# Designing a minibinder against a tautomerase domain

The target is a 4-oxalocrotonate tautomerase domain-containing protein from Actinomycetes. The site is built mostly from helices and loops, and mixes hydrophobic side chains with charged ones.

Target sequence: MPHFTVQIREEELDGKTEPKLIRALTDAVGAVYGERLRSVAVVDLFGVPRGRHGIGGVPTEENAPAITLSMREGALNHPEFENAPARLISSITDAVVEVFGESVRKQVSVGIVGVPAGRSGVGGEVV

Starting minibinder, 72 residues long: NIIAEMINSPDFDKHFDPIDDAFFEWLDEVRAQAPDESARKLLAKLPRKKGESDGEFFDRAFDIFMEDQRSQ

Structure prediction before any mutation:
Amino acid sequence: MPHFTVQIREEELDGKTEPKLIRALTDAVGAVYGERLRSVAVVDLFGVPRGRHGIGGVPTEENAPAITLSMREGALNHPEFENAPARLISSITDAVVEVFGESVRKQVSVGIVGVPAGRSGVGGEVV
Amino acid sequence: NIIAEMINSPDFDKHFDPIDDAFFEWLDEVRAQAPDESARKLLAKLPRKKGESDGEFFDRAFDIFMEDQRSQ
Repeated sequence: MPHFTVQIREEELDGKTEPKLIRALTDAVGAVYGERLRSVAVVDLFGVPRGRHGIGGVPTEENAPAITLSMREGALNHPEFENAPARLISSITDAVVEVFGESVRKQVSVGIVGVPAGRSGVGGEVV
Repeated sequence: NIIAEMINSPDFDKHFDPIDDAFFEWLDEVRAQAPDESARKLLAKLPRKKGESDGEFFDRAFDIFMEDQRSQ
């Protein structure tokens, strides 16, 4: 199942942003893979407090949303879904921009992690 | 068939990802098979329709996969 881990500035978690961002990121999966994967996409939002975002050893106050999407590797790079990673990076970035505005676009980072068979567990069992 | 057992199991969260893995493998197998009557029917339904998006194809092809698995 697709799983988003999102780090954003703590002050952005104002009770109104969270539902919009969850919906927009969930829809970003649907834009590439359709309703089956959209309906089970998981989104976890984490606030980064002031002084806890650093680059090159230096704390910075720049708003730089960081998104990691984890999903089964078999859906990534499949011939029927050519360029799926590039399309996901684009749709996820657009989702974040929809919520925070165009000024954030160049600061959005997206990482996609493909999980191969044998490397996921549920209740202590490999799935 | 192990996939059919997973589809009918109450442990949906444990089986979702393995079923998806099986779907992508099935897509490759159906396209590579020499035609018999069953494969010929699948090959007639499975190709992308004109203007069909990746997401629309995934949802449609997955429904075909599920029907195929239930009949085994």

Every structure and binding change here is computed, not measured. Each step makes substitutions in the template, meaning the best design so far.

## Helix 2 and its partners

On the binder's helix 2, Leu27 rests against the target's His78 and Glu80, and Arg31 forms a salt bridge with that glutamate. What affinity change should we expect from threonine in place of Leu27 and methionine in place of Arg31?

A decrease is predicted, and the starting design remains the template. The variant has no reliably modelled position on the target. Losing the charge pair is a plausible cause, though the smaller threonine may also contribute.

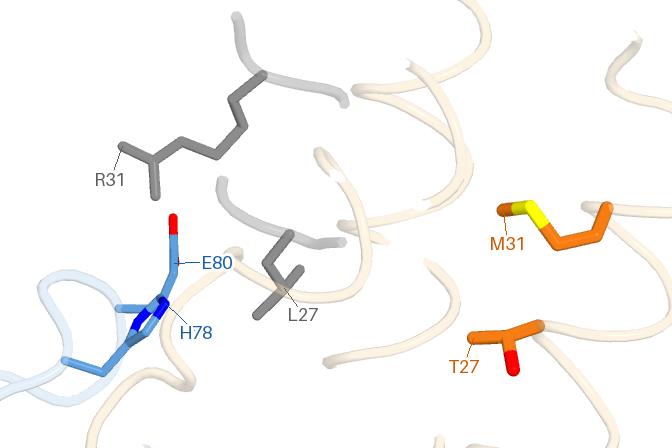
Threonine in place of Leu27 and methionine in place of Arg31, laid onto the earlier pose, with old side chains gray, new ones orange and the target's His78 and Glu80 blue. Throughout, dashed lines are the polar contacts of just the one model drawn; the text counts only contacts that most of the models share.

The binder's His15 makes no lasting contact with the target. Should tyrosine in place of His15 be avoided?

No, it boosts predicted binding, and this variant becomes the template. Tyr15 lies against the target's Val127, and the binder's Lys14 settles against the target's Glu125 and Val127, although some contacts elsewhere fade. The larger ring probably helps cover the target's C-terminal end.

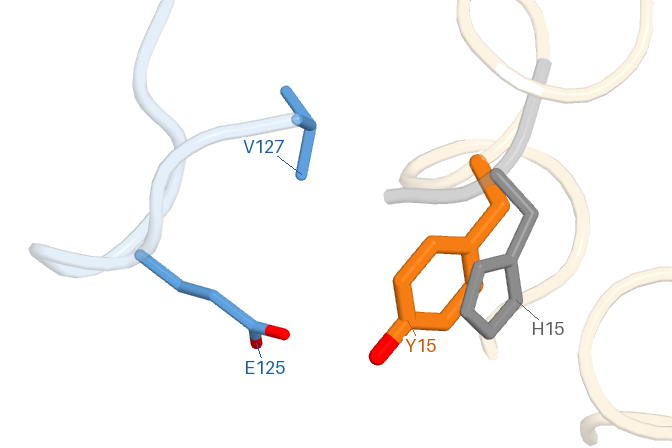
Tyrosine in place of His15, with the target's Glu125 and Val127.

The binder's Phe24 nestles among the target's Gly74, Ala75, His78 and Phe81, while its Arg31 pairs with the target's Glu80. With histidine in place of Phe24 and proline in place of Arg31, does the binder hold on any differently?

Yes, it is predicted to lose much of its hold, and no dependable complex emerges. Histidine is more polar than phenylalanine, while proline removes a charge and tends to break helices, so either could be responsible.

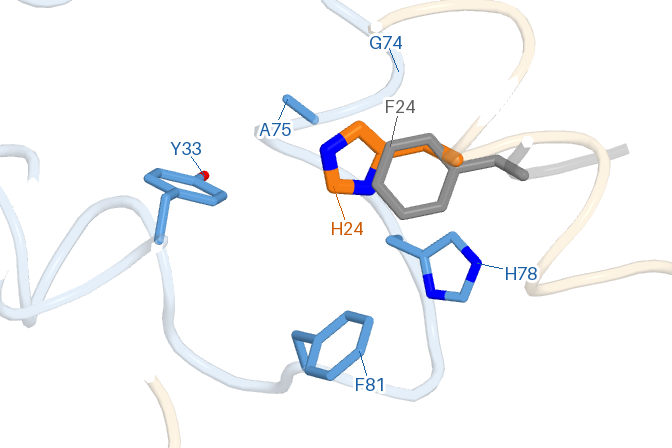
Histidine in place of Phe24, with the target's Tyr33, Gly74, Ala75, His78 and Phe81.

The binder's Lys14 lies along the target's Val122, Glu125 and Val127, forming a salt bridge with the glutamate. Its Phe16 sits against the target's Met1, Arg36, Leu37 and Val40. Would you expect glycine in place of Lys14 and serine in place of Phe16 to loosen the hold?

Yes, the modelled hold loosens. Neither new residue keeps a stable contact. The binder's Tyr15 now meets the target's Met1 and Leu37 and hydrogen-bonds to the Met1 backbone, but apparently cannot make up for the missing side chains.

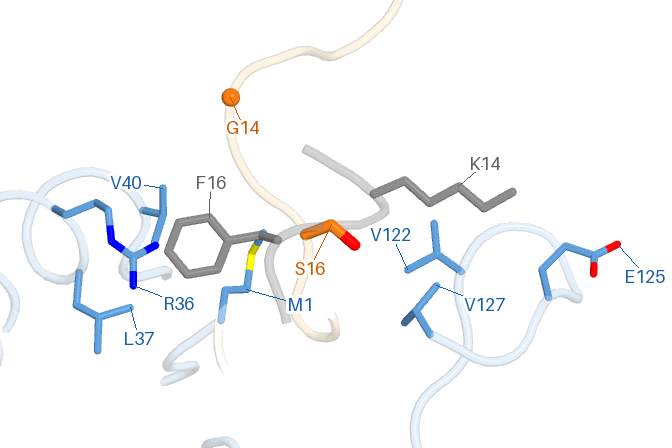
Glycine in place of Lys14 and serine in place of Phe16, with the target's Met1, Arg36, Leu37, Val40, Val122, Glu125 and Val127.

The binder's Asp20 forms a salt bridge with the target's Arg36. Would glutamate in place of Asp20 bind better or worse than the template?

Neither: the prediction is about the same, and Asp20 stays. Glu20 only grazes the target's Leu37, Arg72 and Ala75. New salt bridges may compensate, joining the binder's Asp63 and Asp17 to the target's Arg36 and Arg72, respectively.

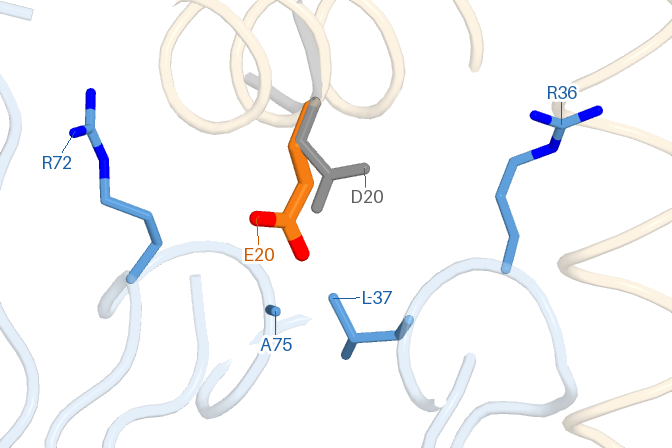
Glutamate in place of Asp20, with the target's Arg36, Leu37, Arg72 and Ala75.

The binder's Tyr15 touches the target's Val127, and its Phe24 occupies the patch around the target's Ala75 and Phe81. Does binding improve with histidine in place of Tyr15 and leucine in place of Phe24?

No, computed binding declines, and the binder's placement becomes uncertain. Undoing the earlier tyrosine gain could explain this, so we cannot tell how well leucine alone stands in for the ring.

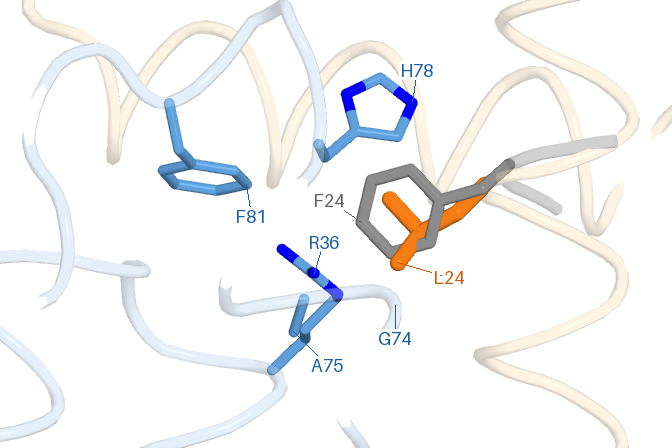
Leucine in place of Phe24, with the target's Arg36, Gly74, Ala75, His78 and Phe81.

The binder's Asp17 hydrogen-bonds to the backbone of the target's Met1 and leans on the target's Arg72. What is the expected effect of tyrosine in place of Asp17?

Predicted affinity falls, with no trustworthy bound structure to inspect. A bulky, neutral ring probably suits this spot less than a small acid does, given the nearby amino terminus and arginine.

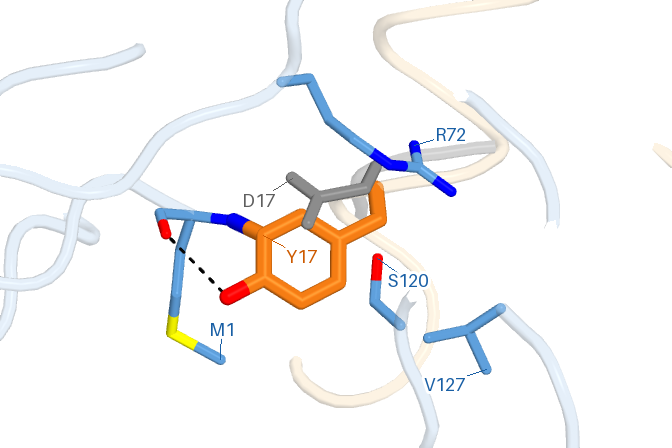
Tyrosine in place of Asp17, with the target's Met1, Arg72, Ser120 and Val127.

## The face of helix 4

The binder's Gly55 brushes the target's Val32, Tyr33, Gly34 and Phe81, and its Phe57 rests on the target's Glu80. Should we avoid leucine in place of Gly55 together with asparagine in place of Phe57?

Yes, predicted binding drops sharply, and the binder cannot be placed with confidence. Leucine may crowd a close approach that glycine allows, while asparagine gives up aromatic surface. The step does not separate these effects.

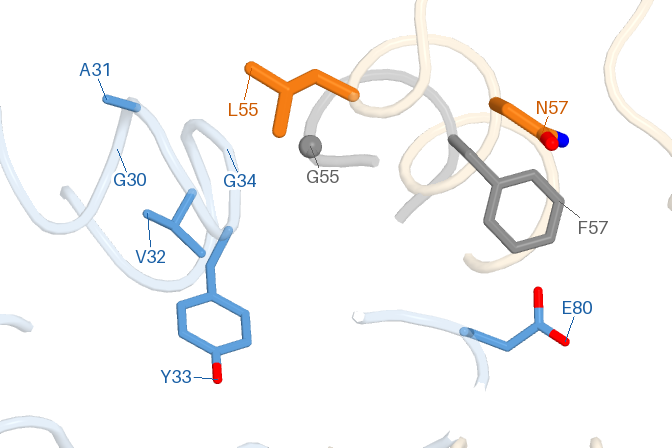
Leucine in place of Gly55 and asparagine in place of Phe57, with the target's Gly30 through Gly34 and Glu80.

## The Val127 edge and positions outside the interface

The binder's Pro18, in helix 2, touches the target's Val127, while its loop residue Gln33 has no regular partner on the target. With isoleucine in place of Pro18 and asparagine in place of Gln33, does the hold change?

Yes, the binder is predicted to hold on far better, and both substitutions enter the template. Ile18 touches the same valine and Asn33 stays out of contact, so the contacts do not explain the gain. Replacing proline may steady the helix, but a contribution from Asn33 cannot be excluded.

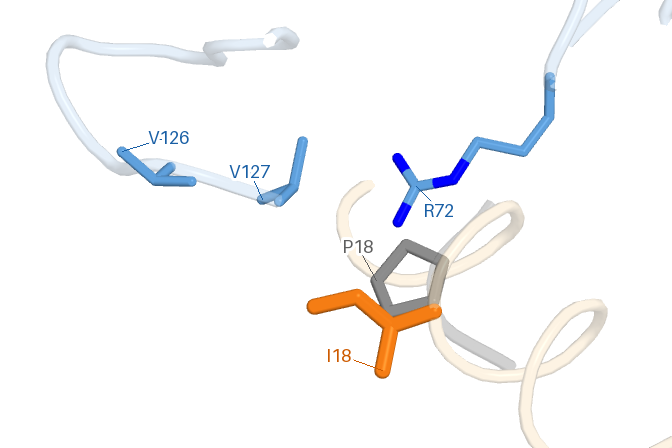
Isoleucine in place of Pro18, with the target's Arg72, Val126 and Val127.

On the binder's helix 3, Ser38 and Ala39 make no sustained contact with the target. Would you expect histidine in place of Ser38 and asparagine in place of Ala39 to loosen the hold?

No, they tighten it in the model, and both are carried forward. Neither new residue engages the target, so the reason is unclear. An indirect effect on the binder's fold is possible.

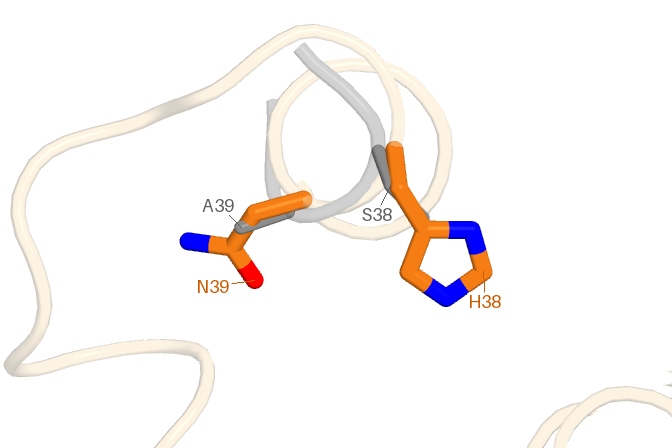
Histidine in place of Ser38 and asparagine in place of Ala39, with no target residue near enough to draw.

The binder's Asp13 skims the target's Met1, and its Ile18 rests on the target's Val127. Would a variant with asparagine in place of Asp13 and leucine in place of Ile18 bind better or worse?

Neither: predicted binding is about level, and the template stands. Both new residues keep the old contacts, suggesting that neither the charge at 13 nor the exact branching at 18 is critical.

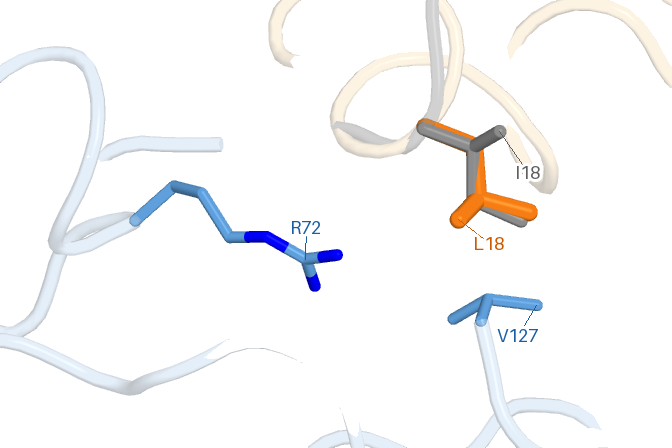
Leucine in place of Ile18, with the target's Arg72 and Val127.

## Around the target's Glu80 and Arg87

The binder's Asp54 lies against the target's Phe81 and forms a salt bridge with the target's Arg87. Nearby, the binder's Phe57 touches the target's Glu80. Does binding improve with valine in place of Asp54 and lysine in place of Phe57?

No, it is predicted to decline. Val54 contacts the target's Val32 and Arg87. Lys57 meets the target's Phe81 and makes both a salt bridge and a backbone hydrogen bond with the target's Glu80. These gains apparently do not repay the loss of the acid and the ring.

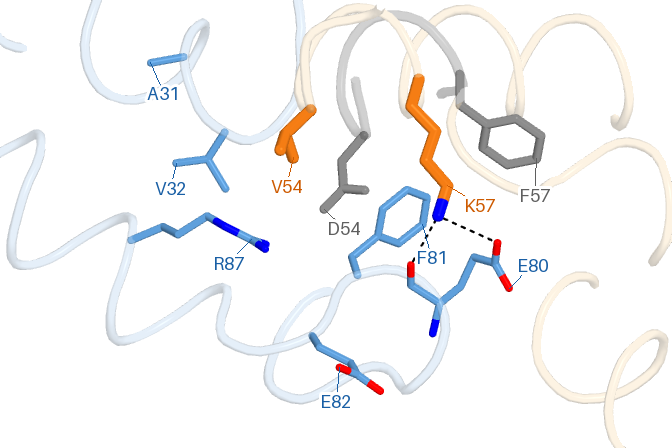
Valine in place of Asp54 and lysine in place of Phe57, with the target's Val32, Glu80, Phe81 and Arg87.

What change should we expect from leucine in place of Asp54 alone, at that same spot beside the target's Phe81 and Arg87?

A large decrease is predicted. Leu54 makes only glancing contact with the target's Val32, Glu80 and Arg87, and the binder's Lys14 and Phe24 lose some packing. This step isolates position 54 and suggests that hydrophobic bulk cannot replace its charge pair.

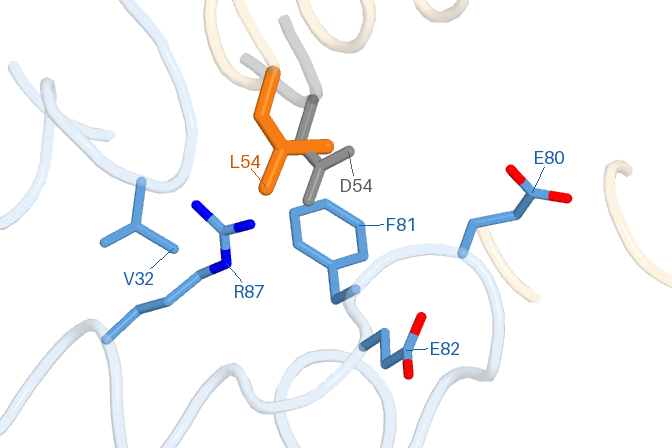
Leucine in place of Asp54, with the target's Val32, Glu80, Phe81, Glu82 and Arg87.

The charges run the other way where the binder's Arg31 pairs with the target's Glu80. Should serine in place of Arg31 be avoided?

Yes, computed binding falls steeply. Ser31 has no lasting contact with the target, and although salt bridges appear elsewhere, the binder's Lys14 and Phe16 lose some packing. A long, positive side chain seems important here, which also fits the losses in the steps containing methionine or proline at 31.

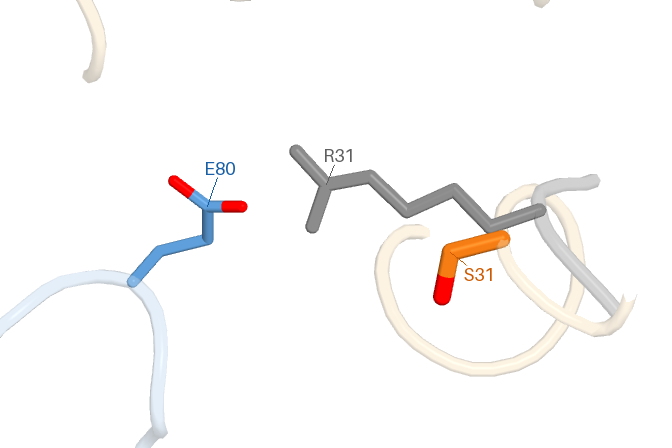
Serine in place of Arg31, with the target's Glu80.

## Across helices 2 and 4

The binder's Asp21 and Asp54 form salt bridges with the target's Arg72 and Arg87, respectively. With methionine in place of each, does the binder hold on any differently?

Yes, its predicted hold is far weaker, and no convincing bound arrangement is found. Losing the acid at 54 could be enough to explain this, so the separate value of Asp21 remains unknown.

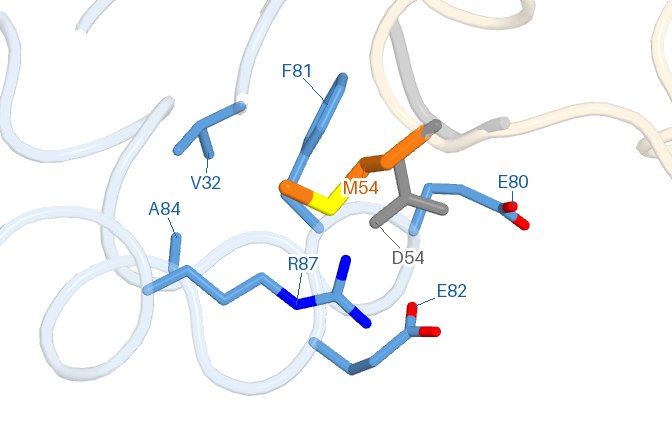
Methionine in place of Asp54, with the target's Val32, Glu80, Phe81 and Arg87.

The binder's Ile18 sits against the target's Val127. Would you expect valine in place of Ile18 to loosen the hold?

No, the modelled hold is essentially unchanged, and Ile18 stays. Val18 keeps the contact, while the binder's Tyr15 regains its touch on the target's Val127 and hydrogen-bonds to the target's Glu125. Position 18 seems to accept several aliphatic shapes.

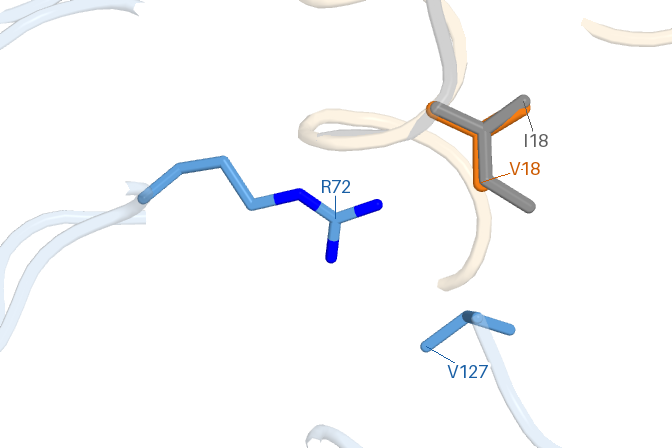
Valine in place of Ile18, with the target's Arg72 and Val127.

The binder's Asp54 contacts the target's Phe81 and Arg87, whereas Met66, further along helix 4, has no steady target partner. Does binding improve with serine in place of Asp54 and glutamate in place of Met66?

No, predicted binding declines greatly, leaving the geometry of the complex in doubt. The missing acid at 54 is again a likely cause, though Glu66 may add its own cost.

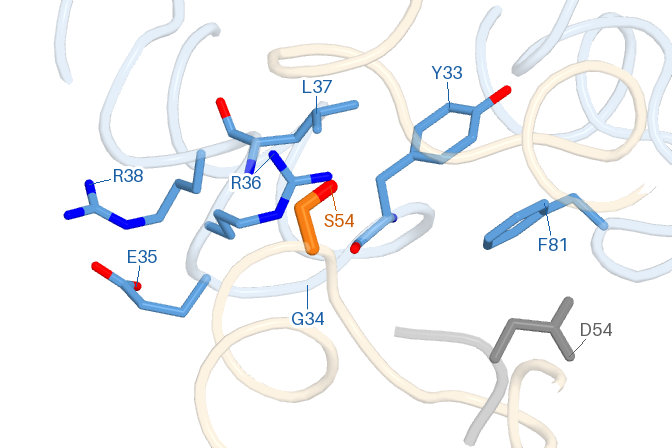
Serine in place of Asp54, laid onto the earlier pose, with the target's Tyr33 through Arg38 and Phe81.

## The whole interface

The best design carries Tyr15, Ile18, Asn33, His38 and Asn39. It is predicted to bind far better than the starting design, and its interface is modelled with confidence.

Final sequence: NIIAEMINSPDFDKYFDIIDDAFFEWLDEVRANAPDEHNRKLLAKLPRKKGESDGEFFDRAFDIFMEDQRSQ

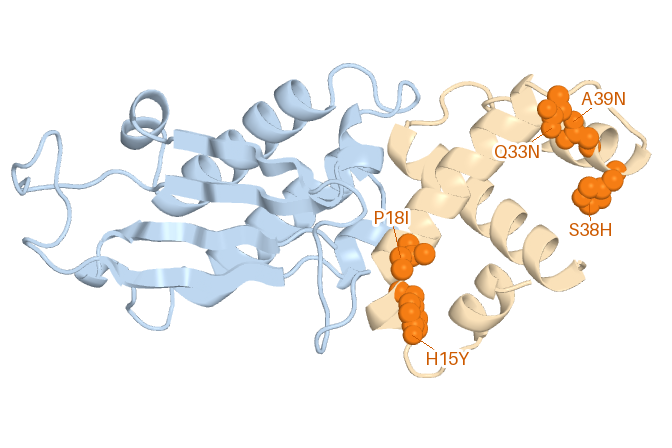
The final complex, with the target pale blue, the binder pale orange and the side chains that differ from the start as orange spheres.

So what does this target want? The predictions most clearly favor an acid at binder position 54, facing the target's Arg87, and a long, positive side chain at 31, facing the target's Glu80. The modelled interface also keeps binder aspartates at 17, 20 and 21 by the target's Met1, Arg36 and Arg72, with glutamate tolerated at 20.

The predictions also favor keeping the binder's Phe16, Phe24 and Phe57 for packing, Lys14 along the target's C-terminal end, and little Gly55, although these are only changed in paired substitutions. The binder's Asp28, Arg48, Phe58, Asp59 and Phe62 make contacts too, but go untested. Near the target's Val127, tyrosine is preferred to histidine at binder position 15, and isoleucine, leucine or valine serves at 18. Positions outside the interface can help as well, for reasons the contacts do not reveal.

Above all, the predictions argue against neutralizing binder position 31 or 54. They also disfavor a bulky ring at 17, and combinations that trade the interface phenylalanines for smaller or more polar side chains.